The target is the DnaA N-terminal domain-containing protein from Bacteria, and the binder is a nanobody.

Target sequence: MPNKTKTASGGKEGALWELQRVLSTEFSKYVLAHPELDVQIPDGAQIVFHMEDNPEFNRWARKVAHSQMAKNQPMIVIKVAGLSPVPPSRLINPQVDLSPAT

Starting nanobody sequence: QVQLAETGGGLVQPGGARTLSCAASESVRSMEAIGWYRQAPGKPRELVAEISSGGDLEYGDSLKGRFTISRDNAANTVNLQMNNLAPEDTALYYCNALVKLEFFSMDYWGQGTQVTVSS

Modelled complex:
């Protein structure tokens, strides 16, 4: 059995940061598919997400952004209704070798 | 581009009151959110009070009851009434507006007005 590092006590803030990471990744994918949007985002903008049914995340995200922003840095807010389910893996018949490399 | 101008700052005695006003270059009624933030020296900027487009109010932690935000559509201002002021309320108070654009919303800040409560 491999030794797993025990997770530090999980907190609401840890979950909020994880959601922020997921939203940032999904927005990057969205922008790659919509280059017309990329040209309209101000250079150096702080990106803040707003999820329709998650007021705790929304308050936290704006608070963190405002506490970390430079005085004259623009901030934009991206409103999302939610997240689609994660699609299944695109790997076809993967061959996984679990032997230690030497 | 939205411009915001704060007035009403200054020196006040403990227990005193003060009203801050934020004048906007665009209609305050059309903004997704408009309100007040503050920053004391060495502290992060924090929410004081905000009005959303639906009329919902939000106040920073432990400020409810002492601070009241209101919108004056005729004057096109957003006002912050501050009561029972204490030295910990000393800060630079900023007006902030969140404005919906075609593809996203963007915030705008005023220059800030200093409120100093004597110790």
């Amino acid at each position: 059995m491999p030794n797993k590092t025990k997770t530090a006590s999980g907190g609401k803030e840890g979950a909020l940061w994880e959601l922020q990471r997921v939203l940032s990744t999904e927005f990057s994918k969205y922008v790659l598919a919509h280059p017309e949007l990329d040209v309209q985002i101000p250079d150096g903008a702080q990106i803040v997400f707003h999820m329709e049914d998650n007021p705790e995340f929304n308050r936290w995200a704006r608070k963190v952004a405002h506490s970390q922003m430079a005085k004259n840095q623009p901030m934009i807010v991206i409103k999302v209704a939610g997240l689609s389910p994660v699609p299944p893996s695109r790997l076809i018949n993967p061959q996984v070798d679990l032997s230690p490399a030497t | 581009q939205v411009q915001l101008a704060e007035t009403g700052g200054g020196l006040v005695q403990p227990g005193g009151a003060r009203t801050l006003s934020c004048a906007a270059s665009e209609s305050v009624r059309s903004m997704e959110a408009i309100g007040w933030y503050r920053q004391a020296p060495g502290k992060p900027r924090e929410l004081v009070a905000e009005i959303s487009s639906g009329g919902d109010l939000e106040y920073g932690d432990s400020l409810k009851g002492r601070f009241t935000i209101s919108r004056d559509n005729a004057a096109n201002t957003v006002n912050l009434q501050m009561n029972n002021l204490a030295p910990e309320d000393t800060a630079l108070y900023y007006c902030n507006a969140l404005v919906k654009l075609e593809f996203f919303s963007m915030d705008y800040w005023g220059q800030g007005t200093q409120v100093t409560v004597s110790s």

Every structure and every binding effect described here is computed, not measured at the bench.

### Trial 1: positions 50, 104 and 105

Numbering each chain sequentially as shown, what happens when the nanobody takes p.Glu50Phe in CDR2 together with p.Phe104Tyr and p.Ser105Lys in CDR3?

The trio is expected to reduce affinity greatly, so the starting design remains the running best. There, the binder's Glu50 forms a salt bridge with target Arg62, Phe104 packs against target Gln40, Ile41, Pro42 and Ile76, and Ser105 shares a backbone hydrogen bond with target Val77. The variant's model gives no dependable placement for the new side chains. Phenylalanine cannot replace glutamate's charge opposite Arg62, which may contribute, but the three effects cannot be separated.

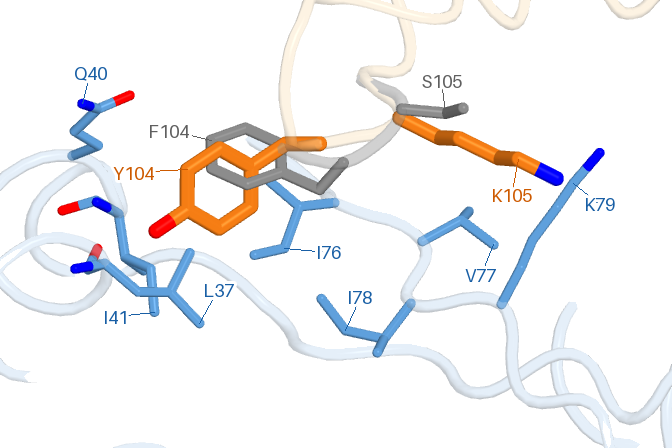
Close-up of p.Phe104Tyr and p.Ser105Lys laid onto the earlier design's pose, with the old side chains gray, the new ones orange and target residues including Gln40, Ile76 and Val77 blue. Only one of the repeated predictions is pictured each time, with dashes for its possible hydrogen bonds; the text goes by what most predictions agree on, which may be fewer bonds.

### Trial 2: positions 98 and 105

Could CDR3 accept a larger side chain at one position and a smaller one at another, through p.Leu98Phe and p.Ser105Ala?

The modelled interaction gets much weaker, and the starting design stays in place. Its Leu98 packs on target Val77, the same residue that Ser105 holds through the backbone. Neither replacement has a reliable modelled position. The bulkier phenylalanine may fit poorly beside Val77, though this pair alone cannot show which mutation matters more.

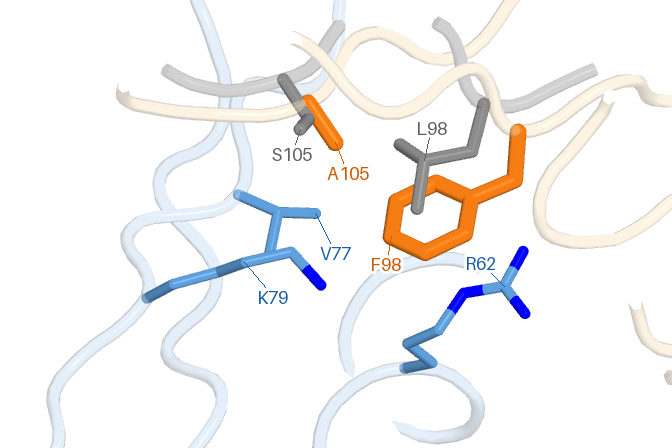
Close-up of p.Leu98Phe and p.Ser105Ala, with target residues Arg62, Val77 and Lys79.

### Trial 3: position 107

What does a single mutation near the end of CDR3, p.Asp107Ser, do when it trades an acidic side chain for a small, neutral one?

It is predicted to bind worse, and the mutation is not kept. In the running best, Asp107 packs on target Met75, shares a backbone hydrogen bond with it, and uses its side chain to bond to Met75's backbone as well. How much of this survives is unclear, because the serine variant lacks a trustworthy pose. Serine's smaller, uncharged side chain may simply hold this spot less well.

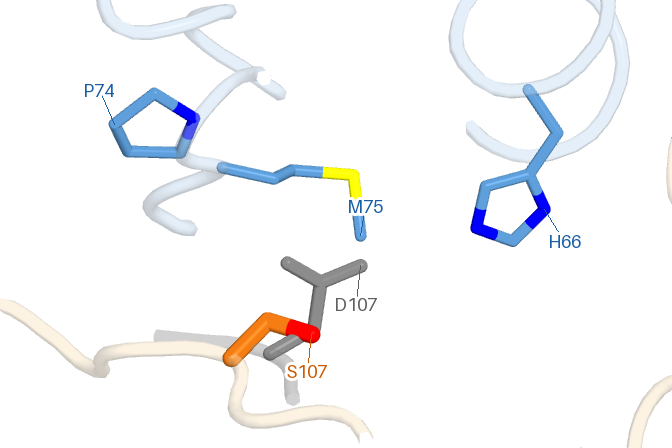
Close-up of p.Asp107Ser, with target residues His66, Pro74 and Met75.

### Trial 4: positions 96, 98 and 103

How does CDR3 respond to p.Asn96His, p.Leu98Ile and p.Phe103Leu, the last of which removes an aromatic ring?

Affinity is expected to fall steeply, leaving the starting design as the running best. Its Asn96 hydrogen-bonds to target Arg62, Leu98 packs on Val77, and Phe103 packs on Leu37 and Gln40. The new contacts cannot be read with confidence. Leucine offers less aromatic surface than phenylalanine at position 103, a possible factor, but the trial does not isolate it.

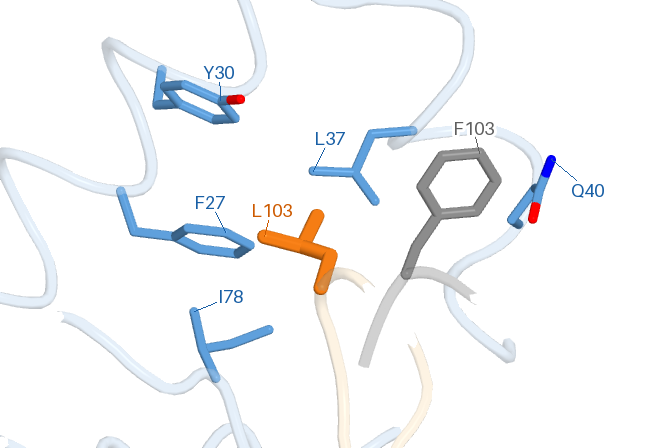
Close-up of p.Phe103Leu laid onto the earlier design's pose, with target residues including Leu37, Gln40 and Ile78.

### Trial 5: positions 96, 98 and 107

Would more polar character in CDR3 help, with p.Asn96Ser, p.Leu98Lys and p.Asp107Ser made together?

The combination is predicted to bind far worse and is set aside. It alters Asn96's bond to target Arg62, Leu98's packing on Val77, and Asp107's contacts with Met75, and the model offers no firm replacement for any of them. Placing a charged lysine where leucine meets the nonpolar Val77 is a plausible source of trouble, although serine at 107 is already unfavorable alone.

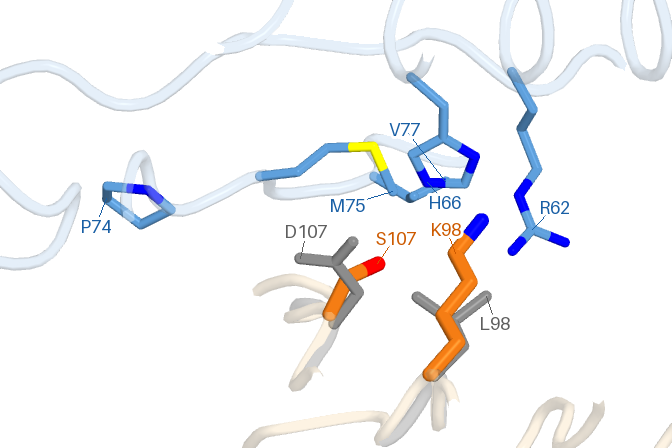
Close-up of p.Leu98Lys and p.Asp107Ser laid onto the earlier design's pose, with target residues including Arg62, Met75 and Val77.

### Trial 6: positions 104 and 107

What if both mutations introduce tyrosine into CDR3, as p.Phe104Tyr and p.Asp107Tyr?

Together they are expected to enhance affinity, and both are carried forward in a new running best. Tyr104 keeps its packing on target Gln40, Ile41 and Ile76, loses Pro42, and gains a side-chain hydrogen bond to Gln40's backbone. Tyr107 retains the backbone bond with Met75 while packing on His66, Met75 and Val77. The larger aromatic surface at 107 may help, but credit belongs to the pair. Elsewhere, the binder's Glu58 gains a salt bridge with Arg62, while Asn96 loses its bond to that arginine.

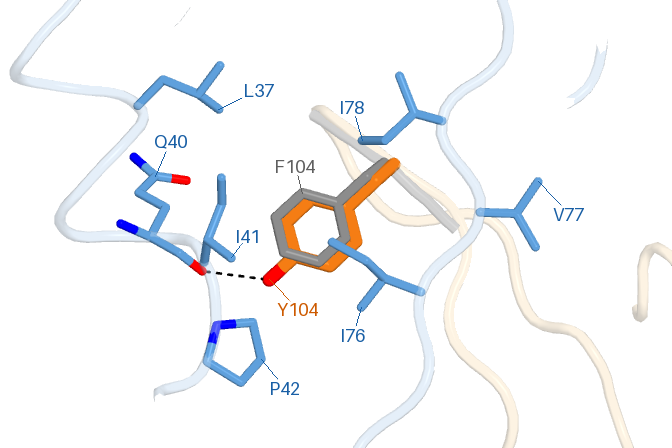
Close-up of p.Phe104Tyr, with target residues including Gln40, Ile41, Pro42 and Ile76.

### Trial 7: position 100

Can reversing a charge in CDR3, with p.Lys100Glu, change binding?

The modelled interaction gets stronger, and Glu100 joins the running best. Yet neither the old lysine nor the new glutamate makes a steady contact with the target, so the contacts do not explain the gain. A negative charge may be more welcome than a positive one near a target surface that includes Arg62 and Lys79, but that is only an inference.

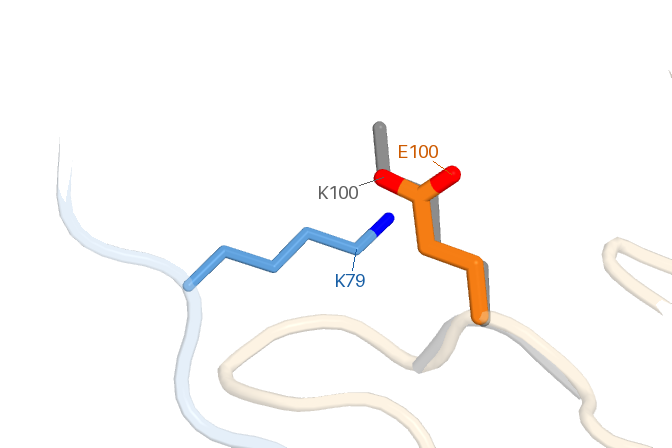
Close-up of p.Lys100Glu, with target residue Lys79.

### Trial 8: positions 32, 98 and 107

How does the updated design take p.Glu32Asp in CDR1 alongside p.Leu98Pro and p.Tyr107Trp in CDR3?

It is predicted to bind much worse, and none of the three is retained. In the running best, Glu32 forms a salt bridge with target Lys79, Leu98 packs on Val77, and Tyr107 covers His66, Met75 and Val77. No confident arrangement emerges for the replacements. Aspartate keeps the negative charge but is shorter, and proline is more rigid than leucine; either could matter, and the trial cannot say which does.

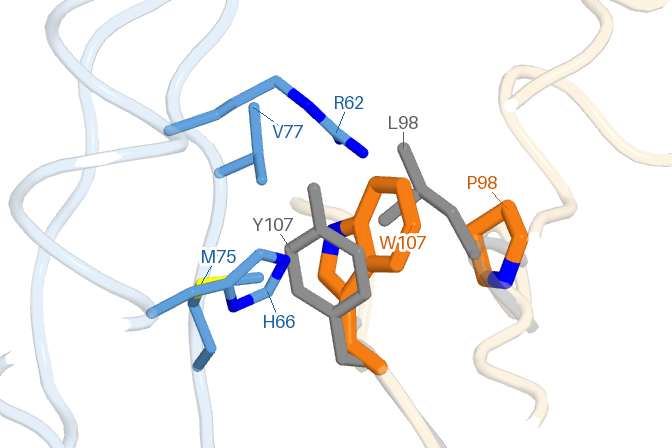
Close-up of p.Leu98Pro and p.Tyr107Trp, with target residues Arg62, His66, Met75 and Val77.

### Trial 9: positions 50 and 104

Do nonpolar, non-aromatic side chains suit both CDR2 and CDR3, through p.Glu50Ile and p.Tyr104Met?

A large loss of affinity is expected, so the Trial 7 design still leads. Its Glu50 pairs with target Arg62, while Tyr104 bonds to Gln40's backbone and packs on Gln40 and Ile76. The variant's own contacts remain uncertain. Isoleucine cannot supply the charge that glutamate offers Arg62, a likely contributor, though methionine's share is unknown.

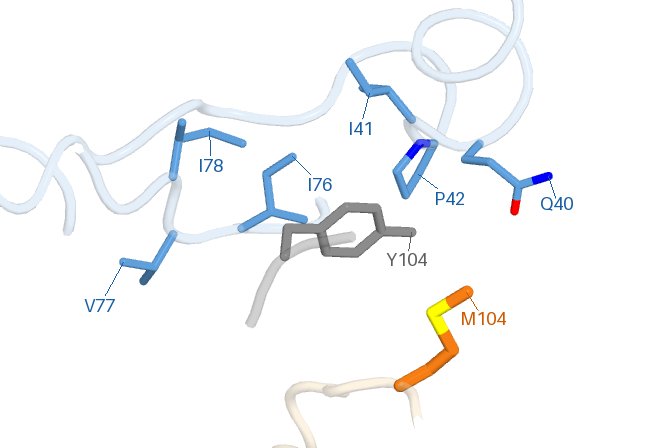
Close-up of p.Tyr104Met laid onto the earlier design's pose, with target residues including Gln40, Pro42 and Ile76.

### Trial 10: position 107

What does p.Tyr107Asn reveal when this CDR3 residue changes alone?

The mutation is expected to reduce affinity sharply, and Tyr107 stays. That tyrosine packs on target His66, Met75 and Val77 and shares a backbone hydrogen bond with Met75. Asparagine has no well-defined modelled pose, but it is smaller and has no aromatic ring, so weaker packing is a reasonable explanation.

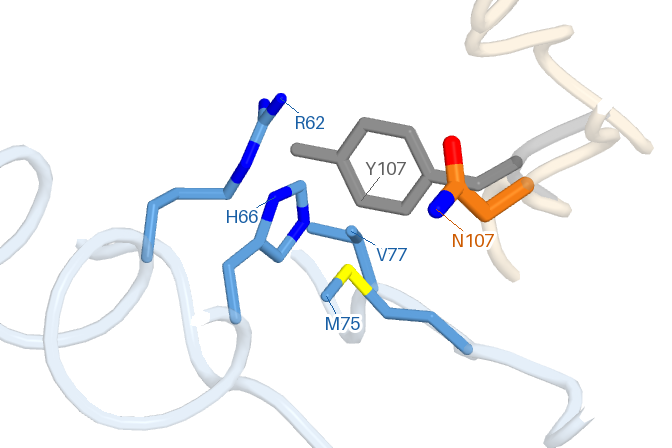
Close-up of p.Tyr107Asn, with target residues Arg62, His66, Met75 and Val77.

### Trial 11: position 98

Does p.Leu98Phe fare differently by itself, now that the rest of CDR3 has changed?

Binding is still predicted to be far worse, and leucine is kept. Because this is a single mutation, the loss can be assigned to it. Leu98 packs on target Val77, whereas the phenylalanine's placement is unresolved. Its extra bulk may not fit here, even though it is also nonpolar.

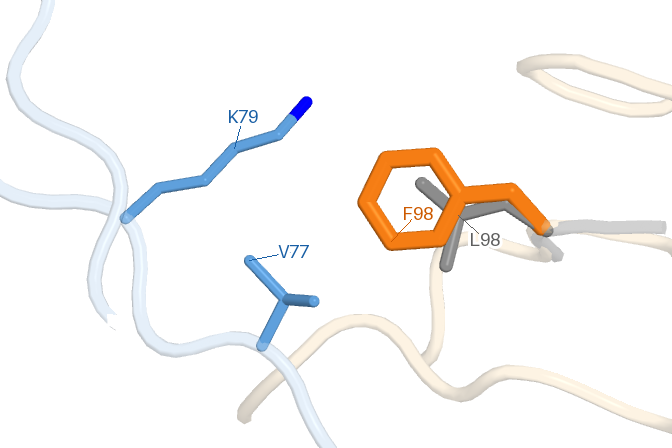
Close-up of p.Leu98Phe, with target residues Val77 and Lys79.

### Trial 12: position 33

What does a larger nonpolar side chain do in CDR1, with p.Ala33Leu?

Predicted affinity is essentially unchanged, and the running best keeps Ala33. The alanine has no steady target contact, and the leucine makes only a marginal one with Arg62. So slight a contact fits the neutral result.

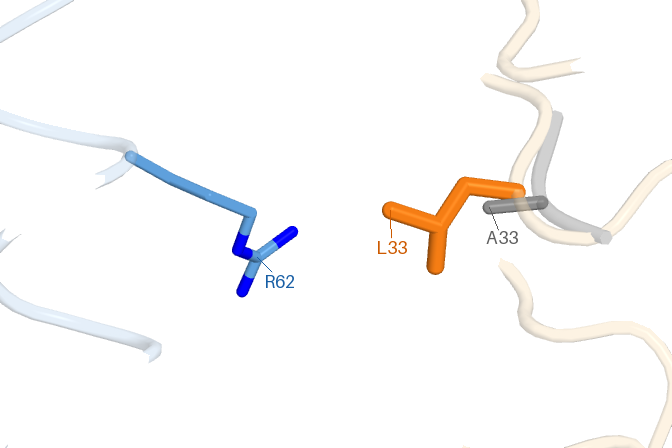
Close-up of p.Ala33Leu, with target residue Arg62.

### Trial 13: positions 103, 106 and 107

Can CDR3 be repacked with p.Phe103Trp, p.Met106Val and p.Tyr107Asn?

The modelled interaction becomes far weaker, and all three mutations are dropped. Before the change, Phe103 packs on target Leu37 and Gln40, Met106 on Ile76, and Tyr107 on His66, Met75 and Val77. The new contacts are not confidently modelled. Asparagine at 107 is already strongly unfavorable alone, so the effects of tryptophan and valine stay hidden.

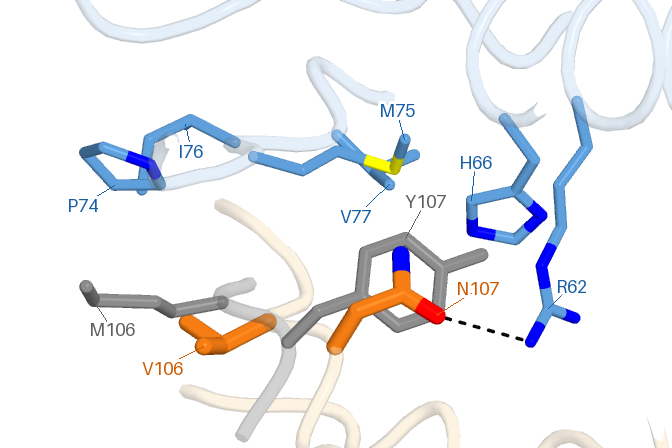
Close-up of p.Met106Val and p.Tyr107Asn, with target residues including His66, Met75, Ile76 and Val77.

### Trial 14: positions 105 and 107

How much changes when p.Ser105Asn enlarges one CDR3 side chain and p.Tyr107Phe removes a hydroxyl from another?

This pair is predicted to bind worse, though the drop is not among the largest, and the running best stands. Asn105 preserves the backbone hydrogen bond with target Val77. Phe107 keeps the backbone bond with Met75 and the packing on His66, Met75 and Val77, and also reaches Arg62. However, the binder's Glu58 loses its salt bridge with Arg62, which may account for some of the decline.

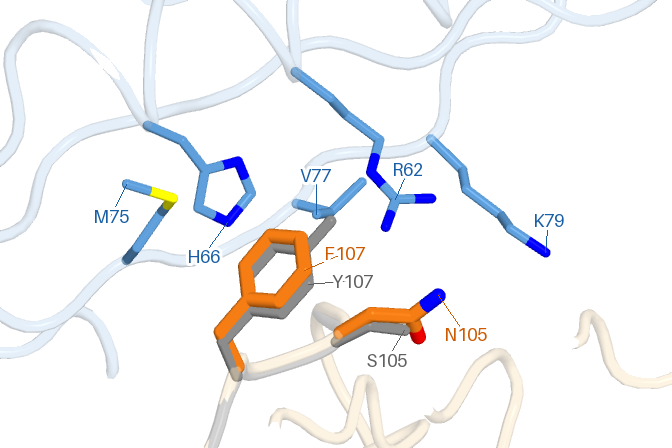
Close-up of p.Ser105Asn and p.Tyr107Phe, with target residues including Arg62, His66, Met75 and Val77.

### Trial 15: positions 33, 96 and 104

What follows from combining p.Ala33Leu in CDR1 with p.Asn96Ser and p.Tyr104Phe in CDR3?

The set is expected to enhance affinity, and all three mutations enter the new running best. Leu33 again only grazes target Arg62, and position 96 has no steady contact before or after. Phe104 gives up the bond to Gln40's backbone but packs on Leu37, Gln40, Ile41, Pro42, Ile76 and Ile78. This broader nonpolar contact may explain the gain, although Ser96 could contribute too.

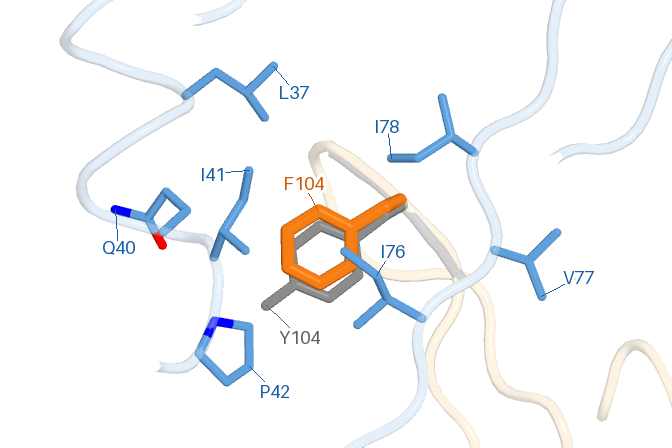
Close-up of p.Tyr104Phe, with target residues including Leu37, Gln40, Pro42, Ile76 and Ile78.

### Trial 16: positions 50, 98 and 107

Would two large aromatic side chains, p.Glu50Tyr and p.Leu98Trp, work alongside p.Tyr107Asn?

Affinity is predicted to drop severely, and the Trial 15 design is unchanged. The mutations replace Glu50's salt bridge with target Arg62, Leu98's packing on Val77, and Tyr107's contacts with His66, Met75 and Val77. Nothing dependable can be read from the new pose. Asparagine at 107 is costly alone, so the other two cannot be judged separately.

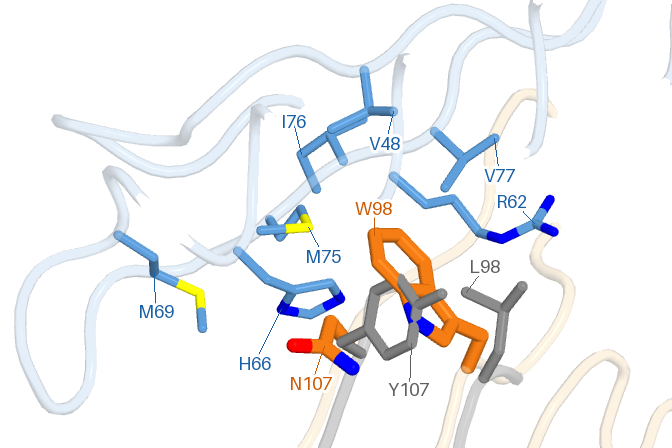
Close-up of p.Leu98Trp and p.Tyr107Asn, with target residues including Arg62, His66, Met75 and Val77.

### What this target wants from a binder

The overall best is the Trial 15 design, predicted to bind far better than the start. It differs by p.Ala33Leu, p.Asn96Ser, p.Lys100Glu and p.Asp107Tyr; position 104 is phenylalanine again.

Final nanobody sequence: QVQLAETGGGLVQPGGARTLSCAASESVRSMELIGWYRQAPGKPRELVAEISSGGDLEYGDSLKGRFTISRDNAANTVNLQMNNLAPEDTALYYCSALVELEFFSMYYWGQGTQVTVSS

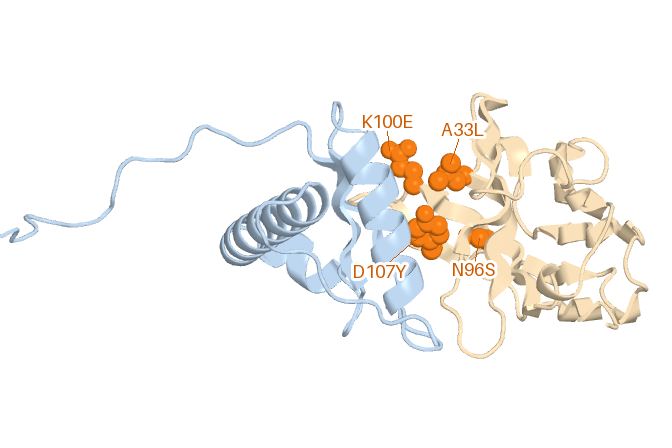
The whole final complex, with the target pale blue, the binder pale orange and the side chains that differ from the start shown as orange spheres.

The predictions favor a CDR3 that lays nonpolar and aromatic side chains along the target's 75–79 strand and nearby residues. Position 98 favors leucine against Val77: phenylalanine fails alone, and every other replacement fails in company. Position 107 favors tyrosine, while asparagine is strongly unfavorable. Position 104 works with an aromatic residue, and phenylalanine makes the broadest contact. Phe103 and Met106 also pack on the target, but their replacements are tested only in combinations.

Around that core, the target's basic residues suit acidic partners: Glu32 meets Lys79, Glu50 meets Arg62, and Glu58 meets Arg59 and Arg62. Every variant that removes the charge at 50 is predicted to do much worse, though always alongside other mutations. Glutamate at 100 helps without a visible contact. Ser105's backbone bond to Val77 seems worth keeping, but its side-chain preference remains unresolved, as does the value of serine at 96. Leucine at 33 appears neutral.